The target is the growth inhibitor PemK from an unclassified Devosia.

Target sequence: MKRGDIVTTAMQGDYGKPRPALIVQSDTFGETDSVMLLLITSTLERASLLRVDMAPSAANGLRKPSQVQIDRLMTTRRERIGPVVGTAGEQVMTEIDRQLLSFLSLEL

Starting nanobody, numbered sequentially rather than by an antibody scheme: QVQLQESGGGLVQAGGSLRLSCAVSGITISKFYAYWYRQAPGKQRELVAIIYPRGYTDYADSAKGRFTISRDNTKNTVYLQMDNLKPEDTAVYYCNANDILGEYWGQGTQVTVSS

Folding the sequences together gives this model.
């Protein structure tokens, strides 16, 4: 799995059901036991600074209009990550980069 | 055309063991998160055990140390080994498979533990 992959993850919340997530960890840190990711939801918020839109496509593997939740940055052990279902693509990852820099107060 | 068929339920005395099976057709179960849930009369359905696509397992506190989830990929089947059964384990047990693209449930199998 690589940065920009959309994967499944489970054991988030009470029910343990899988949900889509975006890998945001740099590929240069591929040896860590856990992986940093952002959760993806199909519960959409309009005009939110904490959301990046993703339309469903064959490339990303999503079936519904979805949003990456910039404020749902978390780590998950690699063994709890399911298969790669697709990739987010360059335009989305460029926007993710911008939003994470802003959210984390990392101006360069 | 996806089917999950549970079997192996029944009546057992307290302290006994049962092995539940969930035979899966129409999907490759190793690509899915597979679950056992249970529902006792008058109670909400609760998680019992999970086996991840990569083969790792997790358990609800009530199941730890007594129950073991496993998967046979060549038979496309998920199992729940239940040891040291208690009357409180009496419930309908359901198999579930989920990969965010689809969620599938079995019909359930009754487990009854007599005191």
């Amino acid at each position: 799995m690589k940065r920009g992959d959309i994967v499944t993850t489970a054991m988030q919340g009470d029910y343990g059901k899988p949900r889509p997530a975006l890998i945001v960890q740099s590929d240069t840190f591929g040896e860590t036991d856990s992986v940093m990711l952002l959760l993806i939801t199909s519960t959409l918020e309009r005009a939110s600074l904490l959301r990046v839109d993703m339309a469903p496509s064959a490339a990303n593997g999503l079936r519904k209009p979805s949003q990456v939740q910039i404020d749902r940055l978390m780590t998950t052990r690699r063994e709890r990550i399911g298969p790669v279902v697709g990739t987010a693509g360059e335009q989305v990852m460029t926007e993710i980069d911008r939003q994470l820099l802003s959210f984390l107060s990392l101006e360069l | 055309q996806v089917q999950l068929q549970e079997s192996g339920g029944g009546l057992v005395q307290a302290g006994g063991s049962l092995r539940l099976s969930c035979a899966v057709s129409g999907i490759t179960i190793s690509k899915f998160y597979a679950y056992w849930y249970r529902q006792a009369p008058g109670k909400q359905r609760e998680l019992v055990a999970i086996i991840y696509p990569r083969g790792y397992t997790d358990y609800a506190d009530s199941a730890k140390g007594r129950f073991t989830i496993s998967r046979d990929n060549t038979k496309n089947t998920v199992y729940l080994q239940m040891d040291n059964l208690k009357p409180e384990d009496t419930a309908v047990y359901y198999c579930n498979a989920n990969d965010i693209l689809g969620e599938y449930w079995g019909q359930g199998t009754q487990v009854t533990v007599s005191s």

All structures and effects on binding described here are computer predictions, not laboratory measurements.

What happens when the nanobody takes the swap E103F? The variant ranks worse than the starting design. Glu103, in CDR3, forms a salt bridge with the target's Lys17, which an uncharged phenylalanine ring cannot do. The variant has no reliable modelled pose, so the result could reflect the ring's bulk as well as the lost charge.

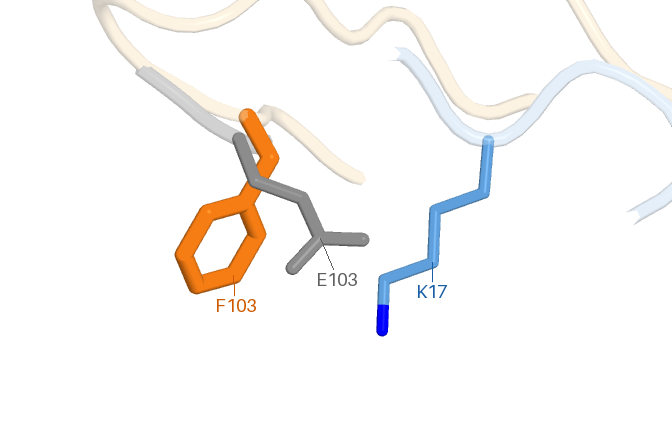
The E103F swap near the target's Lys17, with the old side chain in gray, the new one in orange and target residues in blue. The close-ups each come from a single predicted structure, whose polar contacts are dashed; the discussion ignores those that don't recur across predictions.

How do P53W, R54M and E103T fare together? The modelled interaction gets weaker. In CDR2, Pro53 rests on the target's Pro83, while Arg54 lies against the target's Glu79 and hydrogen-bonds to its Ile81 backbone. The swaps add bulk and remove charges, including the one paired with Lys17, but an uncertain pose leaves the cause unresolved.

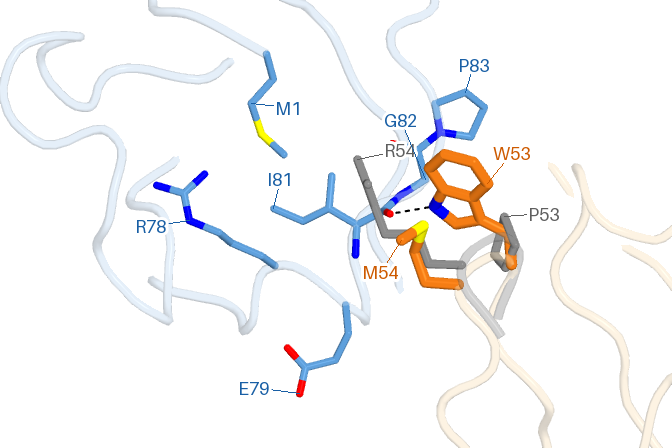
R54M and P53W near the target's Arg78, Glu79, Ile81 and Pro83.

What about D58E, N98Y and G102M? This variant underperforms in silico. Asp58 in CDR2 makes a salt bridge with the target's Arg80. In CDR3, Asn98 sits against the target's Pro18 and Gly102 grazes its Arg63. Every replacement is larger, so crowding is plausible, though there is no dependable pose to confirm it.

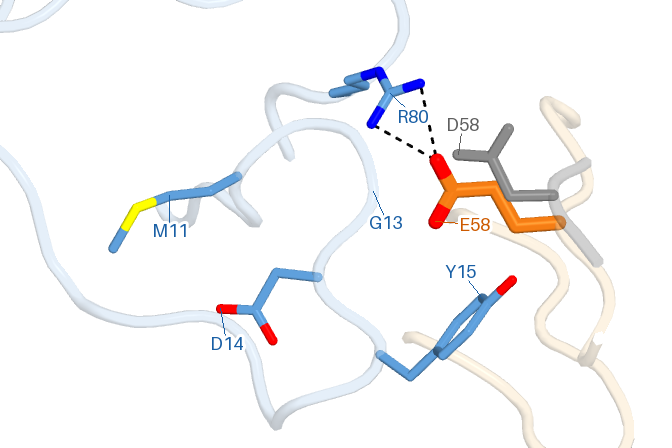
D58E with the target's Tyr15 and Arg80.

Does K31T, in CDR1, make a difference? The ranking stays about the same, and the starting sequence remains the working design. Lys31 only brushes the target's Pro83, so there may be little to lose here, although the variant's placement is uncertain.

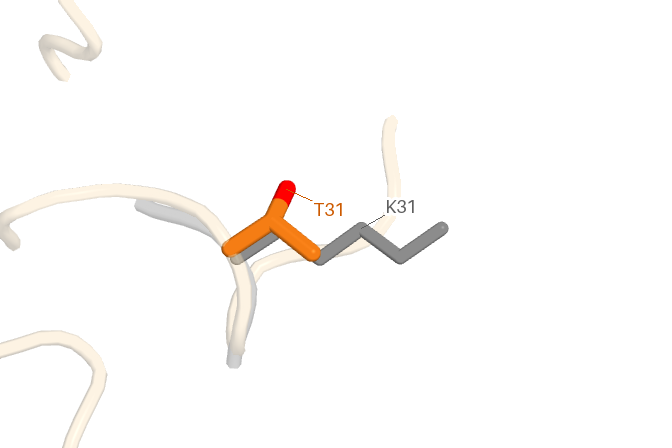
The K31T swap, with no target residue close enough to be drawn.

What does G102S do by itself? The result is inferior by the score. Gly102 hardly meets the target's Arg63, and with no trustworthy pose for the variant, contacts do not explain the drop. Glycine allows backbone angles that other residues resist, and CDR3 may rely on that freedom.

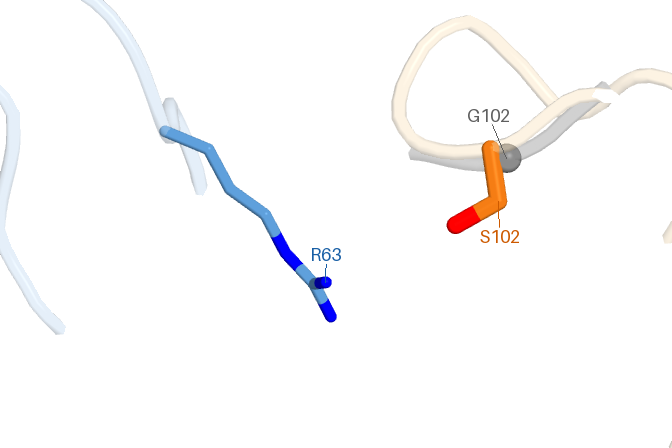
G102S beside the target's Arg63.

How does the nanobody respond to Y56Q, D99S and E103G? It ranks about level with the working design, so the swaps are not kept. Tyr56 in CDR2 leans on the target's Glu79, and Asp99 in CDR3 skims its Thr8 and Pro18. The new pose is uncertain, but glycine cannot form a salt bridge with Lys17, which suggests that this pairing is dispensable or that the other swaps compensate.

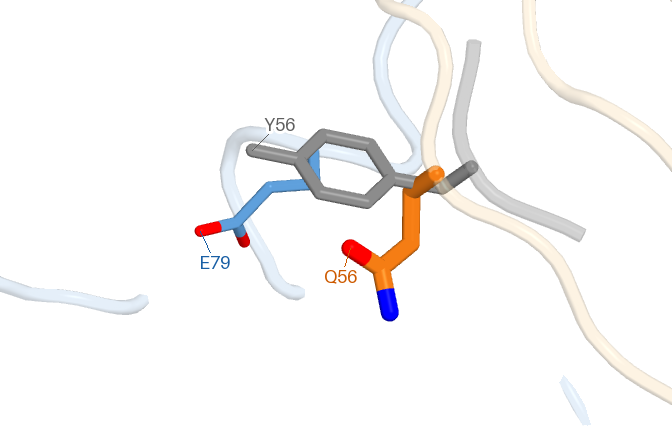
Y56Q beside the target's Glu79.

What comes of combining Y52D, P53L and D99R? The variant ranks worse. In CDR2 it gives up the Tyr52 ring that lies against the target's Arg80 and the rigid proline that meets Pro83, and it reverses a charge in CDR3. No convincing pose emerges, and any of these could be responsible.

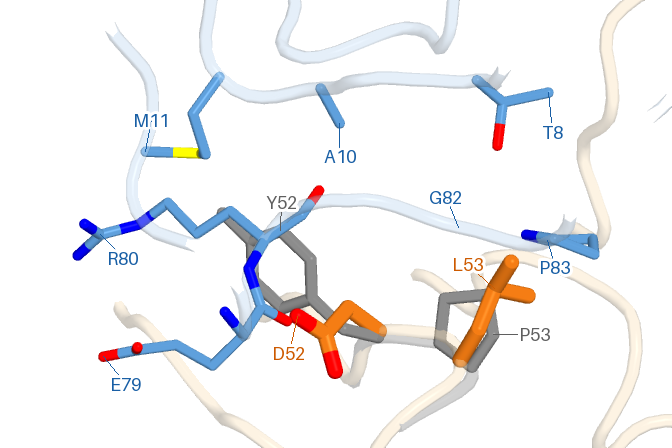
Y52D and P53L near the target's Arg80 and Pro83, with the variant laid onto the earlier design's pose.

Where does G102Y leave the design? Its modelled interaction is weaker. A tyrosine could in principle stack against the target's Arg63, but no reliable pose shows this. Since small serine and large tyrosine both underperform, the likelier lesson is that the loop prefers glycine itself.

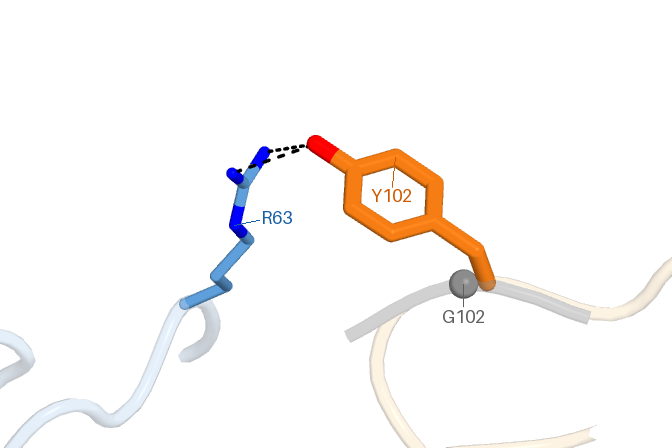
G102Y beside the target's Arg63.

What is the effect of Y33E, in CDR1? It underperforms the working design in silico. Tyr33 nestles against the target's Thr8, Thr9, Ala10, Pro18 and Gly82, and hydrogen-bonds to Thr8 and to backbone at Thr8, Thr9, Arg80 and Gly82. The variant cannot be placed with confidence, but glutamate probably fills this site poorly and would be costly to shield from water.

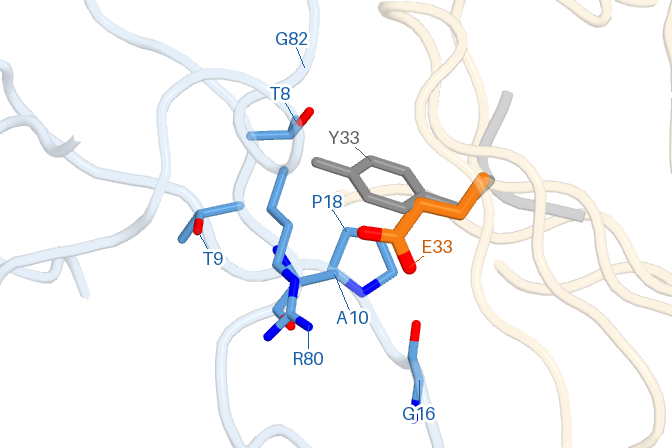
Y33E among the target's Thr8, Thr9, Ala10, Pro18 and Gly82.

And if the swaps are Y33F, Y56A and E103D? The variant ranks better and becomes the working design. Phe33 keeps the ring's packing while giving up the tyrosine's hydrogen bonds. Ala56 still touches the target's Glu79, the shorter Asp103 only just reaches Lys17, and the nanobody's Pro53 gains contact with the target's Gly82.

No single swap can take the credit. Still, the design improves while shedding hydrogen bonds and a salt bridge, which suggests that the ring's fit matters more than those polar contacts.

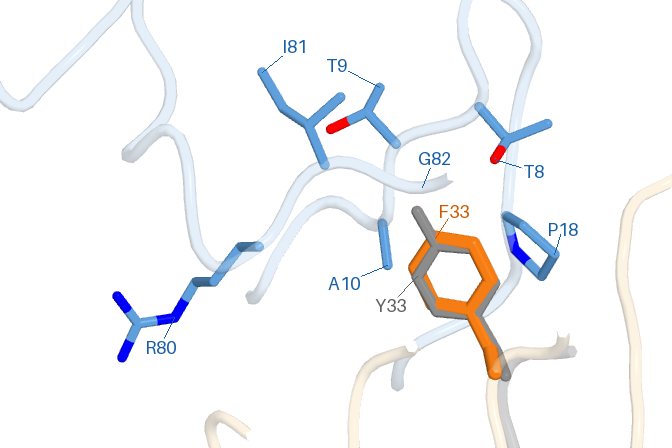
Y33F among the target's Thr8, Thr9, Ala10, Pro18 and Gly82.

From this design, how do F33Y, R54Q and D58Y perform? The modelled interaction gets much weaker. The hydroxyl returns at position 33, Arg54 is replaced where it hydrogen-bonds to the backbone of the target's Arg78 and Ile81, and Asp58 loses the charge that pairs with Arg80. With several changes and no dependable pose, the drop cannot be pinned on the tyrosine.

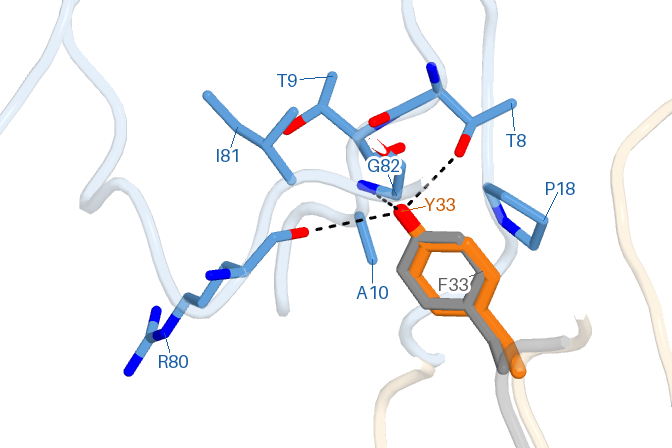
F33Y with the target's Thr8, Thr9, Ala10, Pro18 and Gly82.

What if Y35F, Y52F and L101F bring in phenylalanine across the CDRs? The ranking is essentially unchanged, and the working design stays. In CDR1, Phe35 still meets the target's Pro18 but loses the tyrosine's packing and backbone hydrogen bond with Gly16. Phe52 continues to lie on the target's Arg80, while Phe101 in CDR3 keeps contact with Arg63 and adds Val85. Each swap may be neutral, or gains and losses may cancel.

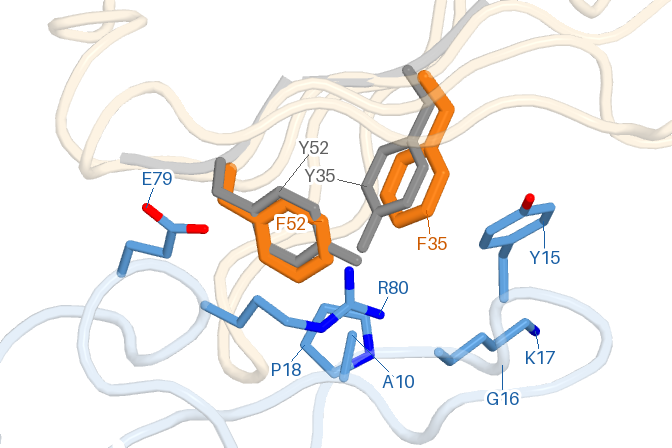
Y35F and Y52F near the target's Gly16, Pro18 and Arg80.

How do Y35L, P53Q and D103W compare? They rank far worse. Leucine removes the ring that sits by the target's Gly16 and Pro18, glutamine replaces the proline against its Gly82 and Pro83, and tryptophan adds bulk near Lys17. The pose is unreliable, but phenylalanine was tolerated at position 35, so losing the flat ring is one candidate cause.

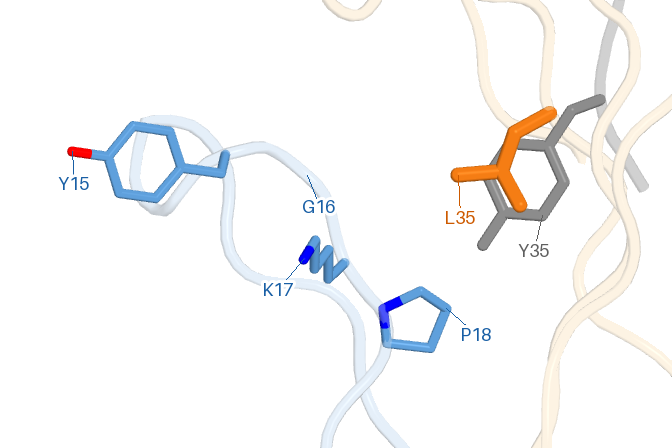
Y35L near the target's Tyr15, Gly16, Lys17 and Pro18.

What follows from K31M, Y52D and N96E? The variant is far inferior by the score and has no well-defined pose. Lys31 and CDR3's Asn96 make only glancing contact with the target's Pro83 and Lys17, respectively, whereas Tyr52 rests on its Arg80. Both variants carrying Y52D underperform, hinting that a negative charge is no substitute for a ring there, though neither isolates the swap.

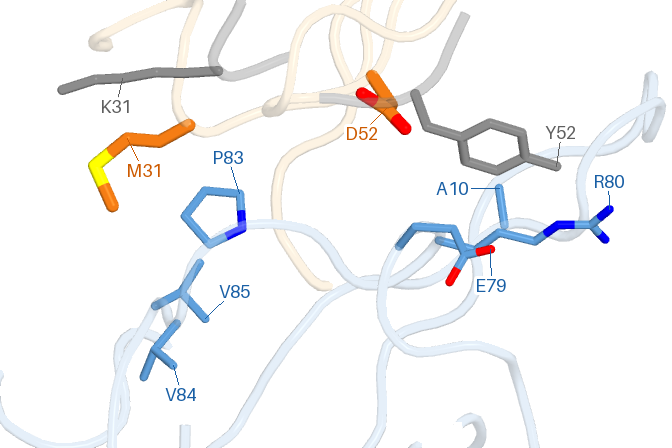
Y52D and K31M near the target's Arg80 and Pro83.

How does the pair D58L and I100T turn out? It underperforms by a wide margin in silico. Leucine cannot keep the salt bridge to the target's Arg80. Threonine is smaller and more polar than CDR3's Ile100, which fits against the target's Thr8, Pro18, Arg19 and Pro20. Either loss could matter, and the uncertain pose cannot separate them.

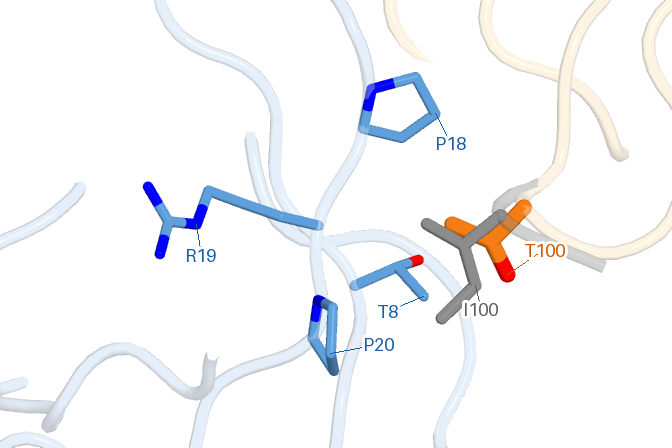
I100T with the target's Thr8, Pro18, Arg19 and Pro20.

What does L101Y do alone? The modelled interaction gets stronger, and this variant becomes the working design. Leu101 lay against the target's Arg63, and Tyr101 keeps that contact while also reaching Leu62. A broad ring with a polar tip may suit this loop, offering a face to the arginine while tolerating water. Phenylalanine brought no net gain here, but it came with other swaps, so the hydroxyl's role is unsettled.

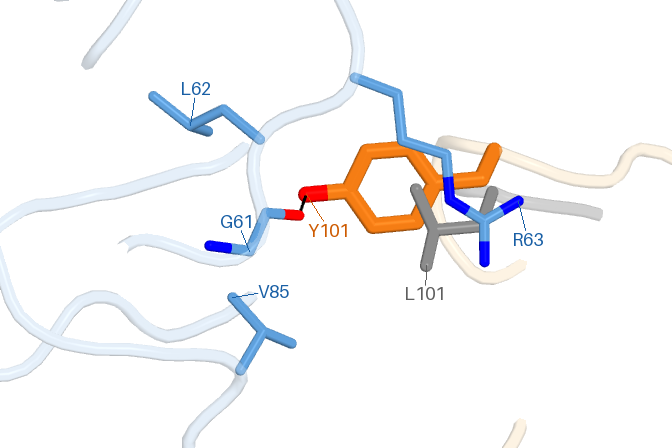
L101Y near the target's Gly61, Leu62, Arg63 and Val85.

What happens with R54K and N98A? The variant outperforms the working design in silico and replaces it. Lys54 stays positive and hydrogen-bonds to the target's Arg78 backbone, in place of arginine's contacts with Glu79 and Ile81. Ala98 still touches the target's Pro18, and the nanobody's Ile100 gains contact with the target's Val85. A smaller residue at 98 may let CDR3 settle more snugly, but the swaps were not tried separately.

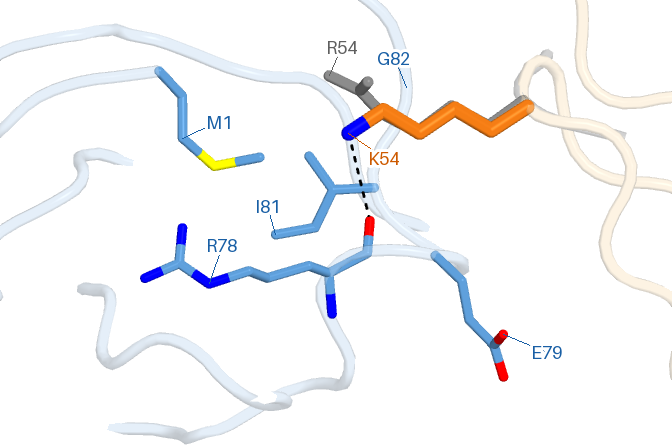
R54K near the target's Arg78, Glu79 and Ile81.

This is the best design overall, carrying Y33F, R54K, Y56A, N98A, L101Y and E103D. It ranks far better than the start, and its interface is predicted with confidence.

Final sequence: QVQLQESGGGLVQAGGSLRLSCAVSGITISKFFAYWYRQAPGKQRELVAIIYPKGATDYADSAKGRFTISRDNTKNTVYLQMDNLKPEDTAVYYCNAADIYGDYWGQGTQVTVSS

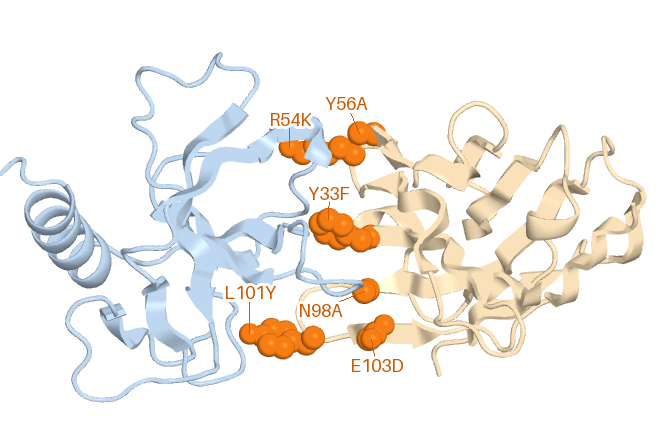
The whole final complex, with the target in pale blue, the nanobody in pale orange and the side chains that differ from the start as orange spheres.

So what does this target want from a binder? The predictions favor nonpolar packing on and around its Thr8 and Pro18. The nanobody supplies an aromatic ring at 33, phenylalanine in the best design, with a small alanine at 98 and a hydrophobic Ile100 that reaches the target's Arg19, Pro20 and Val85. Its Tyr35 and framework Tyr37 cover the target's Gly16 and Tyr15, respectively. The predictions also favor tyrosine at 101, which in the final model lies against the target's Arg63 and Lys64 and hydrogen-bonds to the Arg63 backbone.

In CDR2, the favored pattern is an aromatic residue at 52 and aspartate at 58, both meeting the target's Arg80, with proline at 53 against its Gly82 and Pro83. A positive side chain at 54 donates a hydrogen bond to the target's backbone, and alanine suffices at 56. This pattern is less certain, because these positions changed only in combinations.

The clearest things to avoid, by these predictions, are glutamate at 33, any of the tested replacements for Gly102, and phenylalanine at 103, although a salt bridge from 103 to the target's Lys17 appears optional. Variants that lose the ring at 35 or 52, replace Pro53 or Asp58, or put threonine at 100 also rank worse, always in the company of other swaps.